How can one binder satisfy a surface that mixes exposed hydrophobic side chains with charged and polar groups? The former reward burial, while the latter need partners to replace the water they lose. That is the problem a CENP-V/GFA domain-containing protein from Caulobacterales poses for a nanobody.

Target sequence: MATHQGGCQCGQVRYTVEVELDNLITCNCSRCGKLGSILAFAPASAFTLQQGGEALTEYRFNTHKISHLFCQTCGIESFGRGVGPGGAEMAAINVRCLDDVDVFALKPHQFDGKSR

Starting nanobody: QVQLQESGGGLVQAGGSLRLSCTASGRISRNYEMGWFRQAPGKDREFVAAIIWSSGLSDNAGSVKGRFTISRDNAKNTVYLQMNSLKPEDTAVYYCAAWDMYEAFFGDYEEYWGQGTQVTVSS

Structure prediction before any mutation:
């Protein structure tokens, strides 16, 4: 289990997160399929937004339970937030946006979000 | 389908400890998160702690941080809640729950709940 740093392209959004990179997904839902994001999930307590909260624009669709957060300047969605049962919170990390990740070495598996 | 069975509740004096267990019958995949929730009389059910089944990463509500520890045993399909330094305000029915965290993030999902176990902390 490792702590990673990440954020948007222009540098306004920065965060740290404890997350495993050996359980990655790509999703074919209407938004994820267009973004090309590679996701890992962490509990909210493992995620710390260090700066750029004011630079984030929130997008919600479908059930409106998922907060898709992208930098208002460079457009990068470097993470999202979701809420499970009883208000249990989690972060979805676009691991392409982590500083020390070799994107070409990532091995995601496919999740069929479109059929949901 | 996942069926959940809680155990370990009871009466304990303030400052004491209890360990709750929740055993799943059925399949728990690596995509699952499991957790504990509680409901005191006259209050809404509230989050206590959750753990990601595959990684073991966990989260606790602020009100129990430092006192409660969630853990799991993959071989026994069991999640535990170790409750230390118990206070009267911890008195509640404690529920175990399980859900697919990917489905919860992307859309509708099934929530599986246990029957609840009573924890009573006397002063």
């Amino acid at each position: 289990m490792a702590t990673h740093q990440g954020g948007c392209q222009c540098g306004q959004v920065r965060y740290t997160v404890e997350v495993e990179l050996d359980n990655l997904i790509t999703c074919n839902c209407s938004r994820c399929g267009k973004l090309g994001s590679i996701l890992a999930f962490a509990p909210a307590s493992a995620f710390t937004l260090q700066q750029g909260g004011e630079a984030l624009t929130e997008y919600r669709f479908n059930t409106h339970k998922i907060s898709h957060l992208f930098c208002q300047t460079c457009g990068i969605e470097s993470f999202g937030r979701g809420v499970g049962p009883g208000g249990a919170e989690m972060a979805a990390i676009n691991v392409r946006c982590l500083d020390d990740v070799d994107v070409f070495a990532l091995k995601p598996h496919q999740f069929d979000g479109k059929s949901r | 389908q996942v069926q959940l069975q809680e155990s370990g509740g009871g009466l304990v004096q303030a400052g004491g400890s209890l360990r709750l267990s929740c055993t799943a019958s059925g399949r728990i995949s690596r995509n699952y998160e499991m957790g504990w929730f509680r409901q005191a009389p006259g209050k809404d059910r509230e989050f206590v702690a959750a753990i990601i089944w595959s990684s073991g990463l966990s989260d606790n509500a602020g009100s129990v941080k430092g006192r409660f520890t969630i853990s799991r045993d993959n071989a026994k399909n069991t999640v535990y809640l170790q409750m230390n330094s118990l206070k009267p305000e911890d008195t509640a029915v404690y529920y175990c729950a399980a859900w697919d965290m990917y489905e919860a993030f992307f859309g509708d999902y099934e929530e599986y709940w246990g029957q609840g176990t009573q924890v009573t902390v006397s002063s």

Every structure and outcome here comes from a computer prediction, not an experiment. Each round changes residues of the binder and is compared with the current lead.

Q: What does S55R/W99M do to the starting design?

A: Predicted affinity decreases sharply. Binder Ser55 originally lies against target Glu20, and binder Trp99 against target Pro85. The variant cannot be placed reliably, so its contacts offer no explanation.

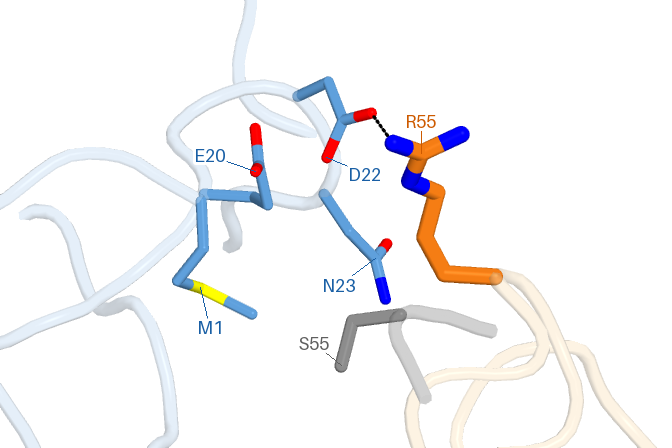
S55R near target Glu20, Asp22 and Asn23, with the old side chain gray, the new one orange and target residues blue. These views use one predicted model apiece and draw its polar contacts as dashes; the text goes by what most predictions agree on, which may be fewer bonds.

Q: How does Y109E/E111L fare?

A: Predicted affinity increases greatly, making this the current lead. Both positions touch target Pro85 before and after. Leucine may suit that nonpolar ring better than glutamate at binder position 111, but the round does not separate the changes.

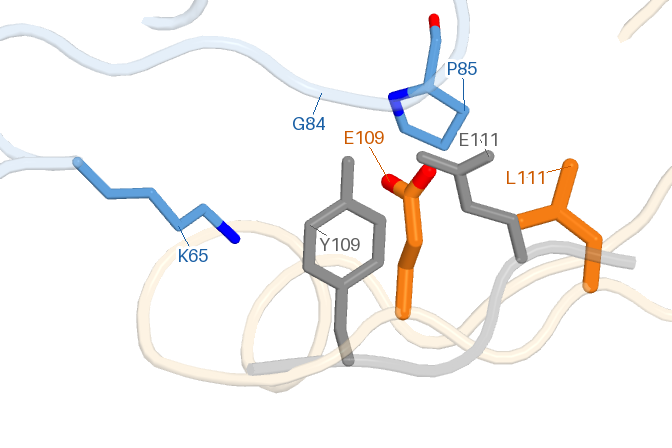
Y109E/E111L beside target Lys65, Gly84 and Pro85.

Q: What follows from S55K/Y102K?

A: The variant is far less likely to bind, by the model, and its placement is uncertain. In the lead, Tyr102 hydrogen-bonds to target Asn23 and covers target Ile25, Phe41 and Phe111. Lysine probably fits this hydrophobic patch poorly, though S55K may contribute.

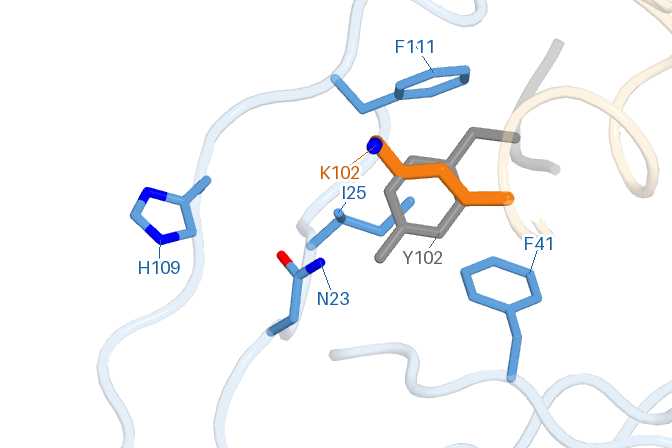
Y102K with target Asn23, Ile25, Phe41 and Phe111.

Q: What about S58F/Y102L/F105E?

A: It underperforms heavily in silico. The binder shifts, losing hydrogen bonds from position 58 to target Ser45 and from 102 to target Asn23. Its Glu105 leaves the pocket Phe105 occupied among target Phe41, Met90 and Ala92, perhaps because burying a charge is costly.

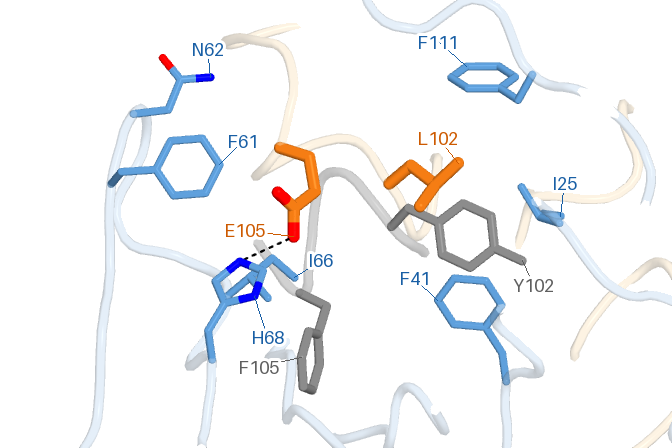
F105E and Y102L near target Phe41, Ile66 and His68, with the old binder laid onto the new pose.

Q: How does E33D/S58E/F106Y compare?

A: Predicted affinity is much lower, and no dependable complex emerges. The lead's Phe106 sits among target Ile25, Cys27, Phe41, Ile66 and Phe111. An added hydroxyl may be unwelcome there, but any of the changes could be responsible.

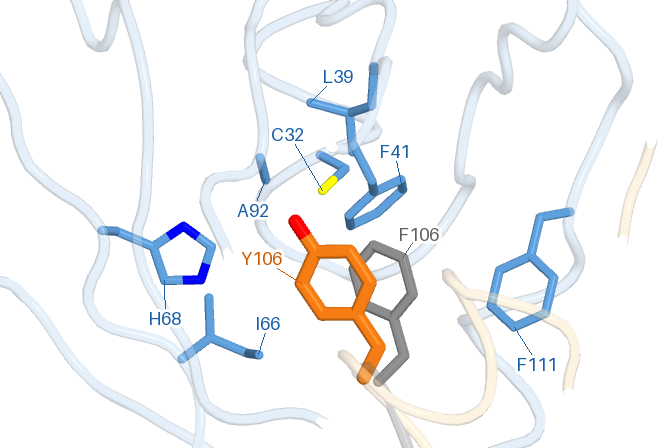
F106Y with target Phe41, Ile66 and Phe111.

Q: What is the effect of A104S/F106L?

A: The pair is predicted to be strongly deleterious. Of the phenylalanine's partners, binder Leu106 keeps only target Phe111, suggesting it is too small. Binder position 104 also loses its backbone hydrogen bond to target Lys65.

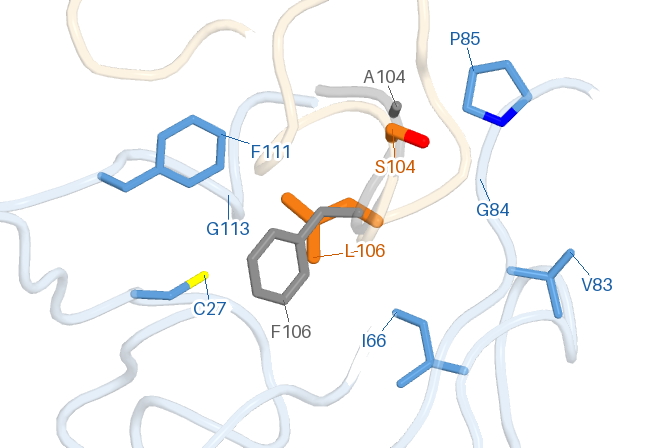
F106L and A104S near target Cys27, Pro85 and Phe111.

Q: What happens with D59E/Y102W?

A: Predicted affinity is higher, and both changes carry forward. The binder's longer Glu59 hydrogen-bonds to the backbone of target Ser45 as well as its side chain. Binder Trp102 gives up the hydrogen bonds to target Asn23, but its broader ring keeps the hydrophobic contacts and reaches target His109. Either change could supply the gain.

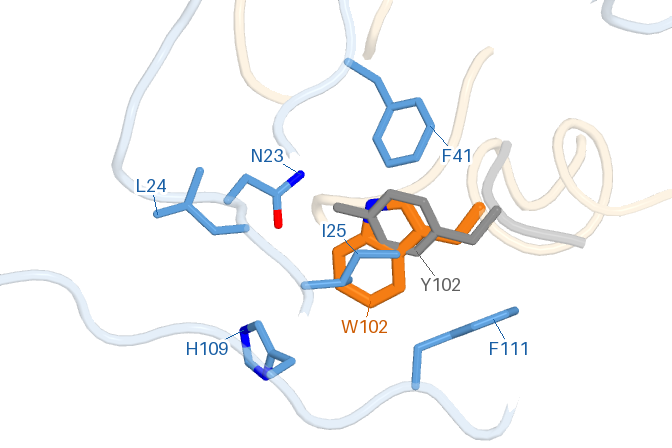
Y102W among target Asn23, Ile25, Phe41, His109 and Phe111.

Q: And S29D/F105H?

A: Predicted affinity decreases. Binder position 29 has no persistent target contact in either form. Binder His105 retains target Phe41 and Ile66 but loses Arg81, Gly82, Met90 and Ala92. A less filled pocket may matter, although its effect cannot be separated from that of the added charge.

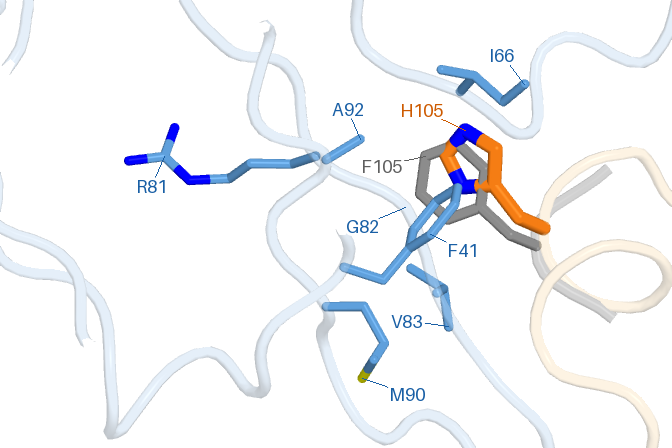
F105H with target Phe41, Ile66, Met90 and Ala92.

Q: Where does F105M/G107F/L111R land?

A: It falls far below the current lead in predicted affinity. Binder Met105 loses target Ile66, Arg81 and Ala92, while binder Arg111 brings a charge beside target Pro85. Binder Phe107 gains contact with target Phe111 and Arg116, so new contacts alone do not ensure improvement.

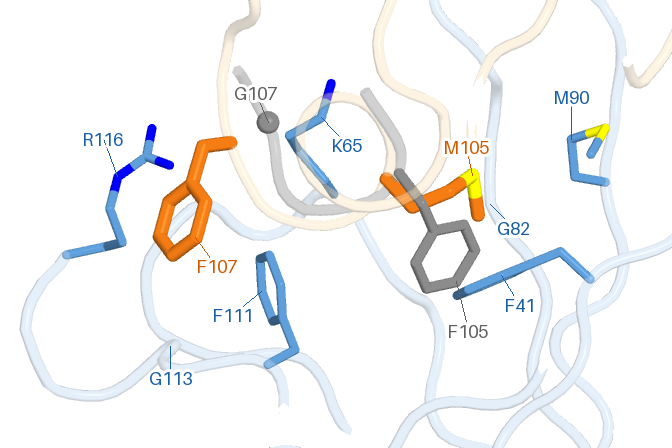
F105M and G107F near target Phe41, Met90, Phe111 and Arg116.

Q: What does S55G/F105R/D108E do?

A: By the model, binding becomes much less likely, with no trustworthy arrangement. In the lead, Ser55 hydrogen-bonds with target Glu20, and Asp108 has no steady partner. Putting arginine into the largely nonpolar pocket of binder Phe105 is one plausible cause.

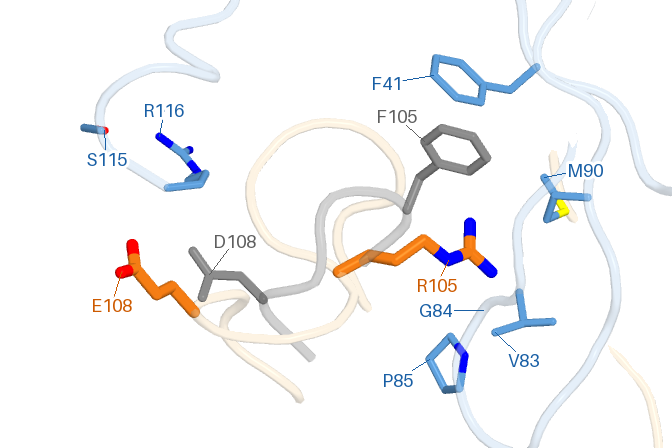
F105R and D108E near target Phe41, Met90 and Arg116, with the variant laid onto the earlier pose.

Q: How does S54D/F105W perform?

A: Predicted affinity decreases steeply. Binder Trp105 keeps the phenylalanine's partners, but binder Asp54 trades a hydrogen bond with target Glu20 for a place near the like charge of target Asp22. The salt bridge from binder Arg30 to Glu20 also disappears. Repulsion seems likely, though tryptophan's bulk may contribute.

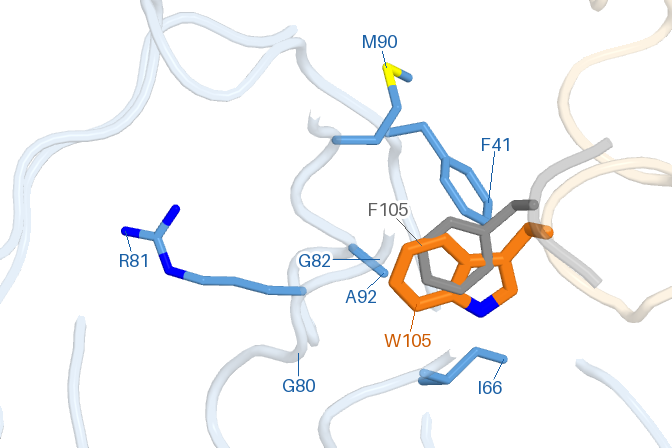
F105W among target Phe41, Ile66, Met90 and Ala92.

Q: What comes of W102Y/E109Q?

A: It underperforms in silico. Binder Tyr102 recovers its hydrogen bonds to target Asn23 but loses target His109, and binder Gln109 slips away from target Pro85. This fits the idea that ring area matters more than those bonds at 102, without isolating it.

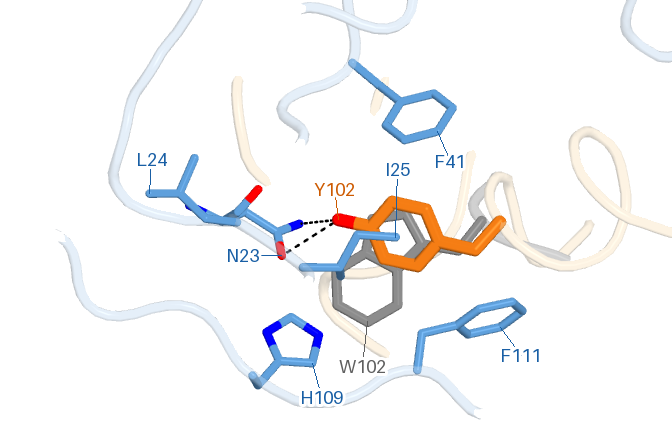
W102Y beside target Asn23, Phe41 and His109.

Q: What about L57P/A104S/G107N?

A: The combination is predicted to be highly deleterious. Binder Pro57 loses target Glu18, and neighboring Ser58 loses its backbone hydrogen bond to target Ser45, possibly because proline constrains the CDR2 loop. New contacts from binder Ser104 to target Lys65 and binder Asn107 to target Arg116 do not compensate.

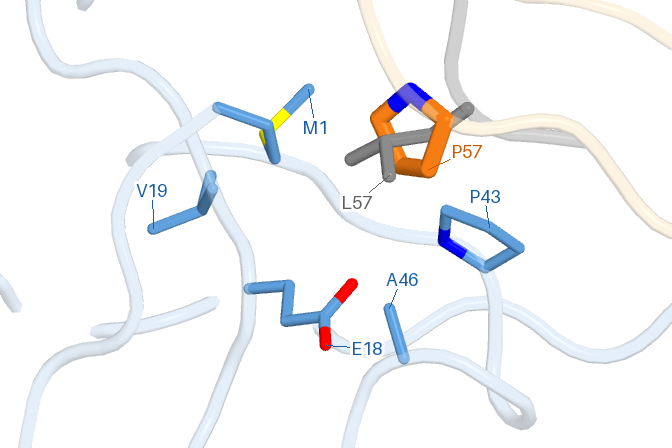
L57P near target Met1, Glu18 and Pro43.

Q: How does L57Q/S58P/G107F turn out?

A: Predicted affinity is lower. Binder Gln57 hydrogen-bonds to the backbone of target Glu18, and binder Phe107 reaches target Phe111, Gly113 and Arg116. However, the binder's Pro58 and Glu59 each lose a hydrogen bond with target Ser45, and its Arg30 loses salt bridges to target Glu20 and Asp22. These losses may outweigh the additions.

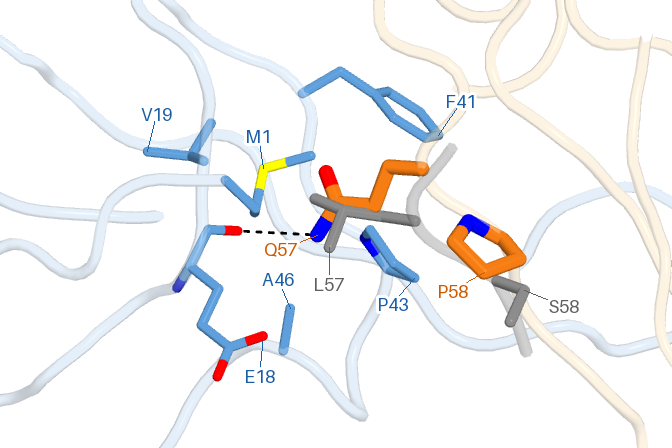
L57Q and S58P with target Met1, Glu18 and Pro43.

Q: What results from E33M/F105H/D108N?

A: It outperforms the current lead in silico and replaces it. Binder Met33 rests against target Met90, which glutamate only grazed. Binder His105 again keeps just target Phe41 and Ile66, and binder position 108 still has no steady partner. Because F105H also appears in a losing round, the gain may come from the methionine contact or from removing negative charges, but no change is isolated.

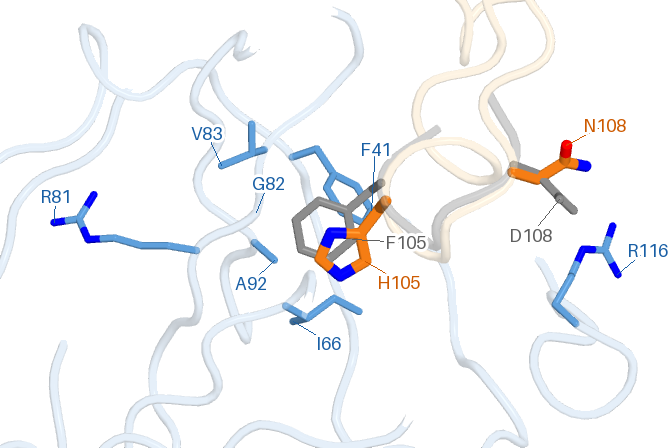
F105H and D108N with target Phe41, Ile66 and Arg116.

Q: How does N31L/I52L fare?

A: Predicted affinity decreases greatly. In the lead, Asn31 brushes target Asn23, and Ile52 fits against target Ala42 and Met90. Leucine's different branching might disturb that fit, but without a reliable modelled complex the cause stays open.

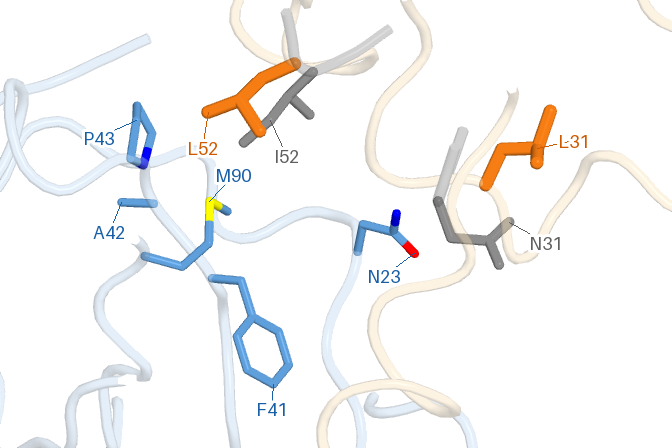
I52L and N31L near target Asn23, Ala42 and Met90.

The best design overall carries E33M/D59E/Y102W/F105H/D108N/Y109E/E111L. Its interface is modelled with confidence, and its predicted affinity is far higher than the starting nanobody's.

Final sequence: QVQLQESGGGLVQAGGSLRLSCTASGRISRNYMMGWFRQAPGKDREFVAAIIWSSGLSENAGSVKGRFTISRDNAKNTVYLQMNSLKPEDTAVYYCAAWDMWEAHFGNEELYWGQGTQVTVSS

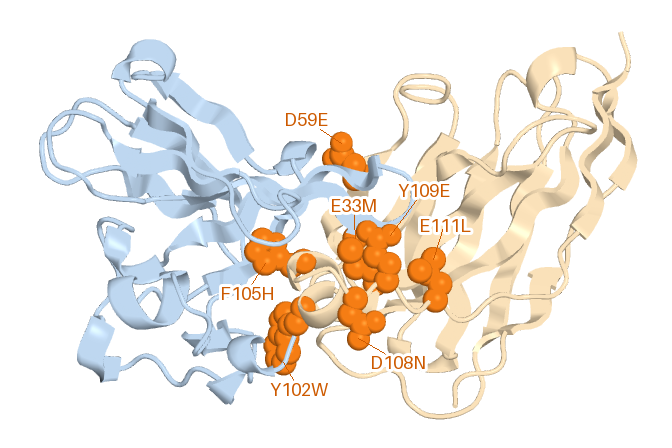
The whole final complex, with the target pale blue, the binder pale orange and side chains that differ from the start as orange spheres.

The predictions favor a binder whose CDR3 covers the target's hydrophobic center with rings: Trp102 over target Ile25, Phe41 and Phe111, Phe106 against target Ile25, Cys27 and Phe111, and phenylalanine or, in the final combination, histidine at 105. Nearby, they favor nonpolar side chains, with binder Trp99 and Leu111 on target Pro85, and binder Met33 and Ile52 on target Met90.

At the rim, the favored design matches polar groups. Binder Arg30 and Ser54 meet the target's Glu20, Asp22 and Asn23 region, while binder Ser58 and Glu59 hold target Ser45. Binder Glu103 and Glu109 pair with target Arg116 and Lys65, respectively. With the caution that every change was tested alongside others, the predictions argue against charges at binder positions 102 and 105, replacing Phe106, an acid at 54, and proline at 57 or 58.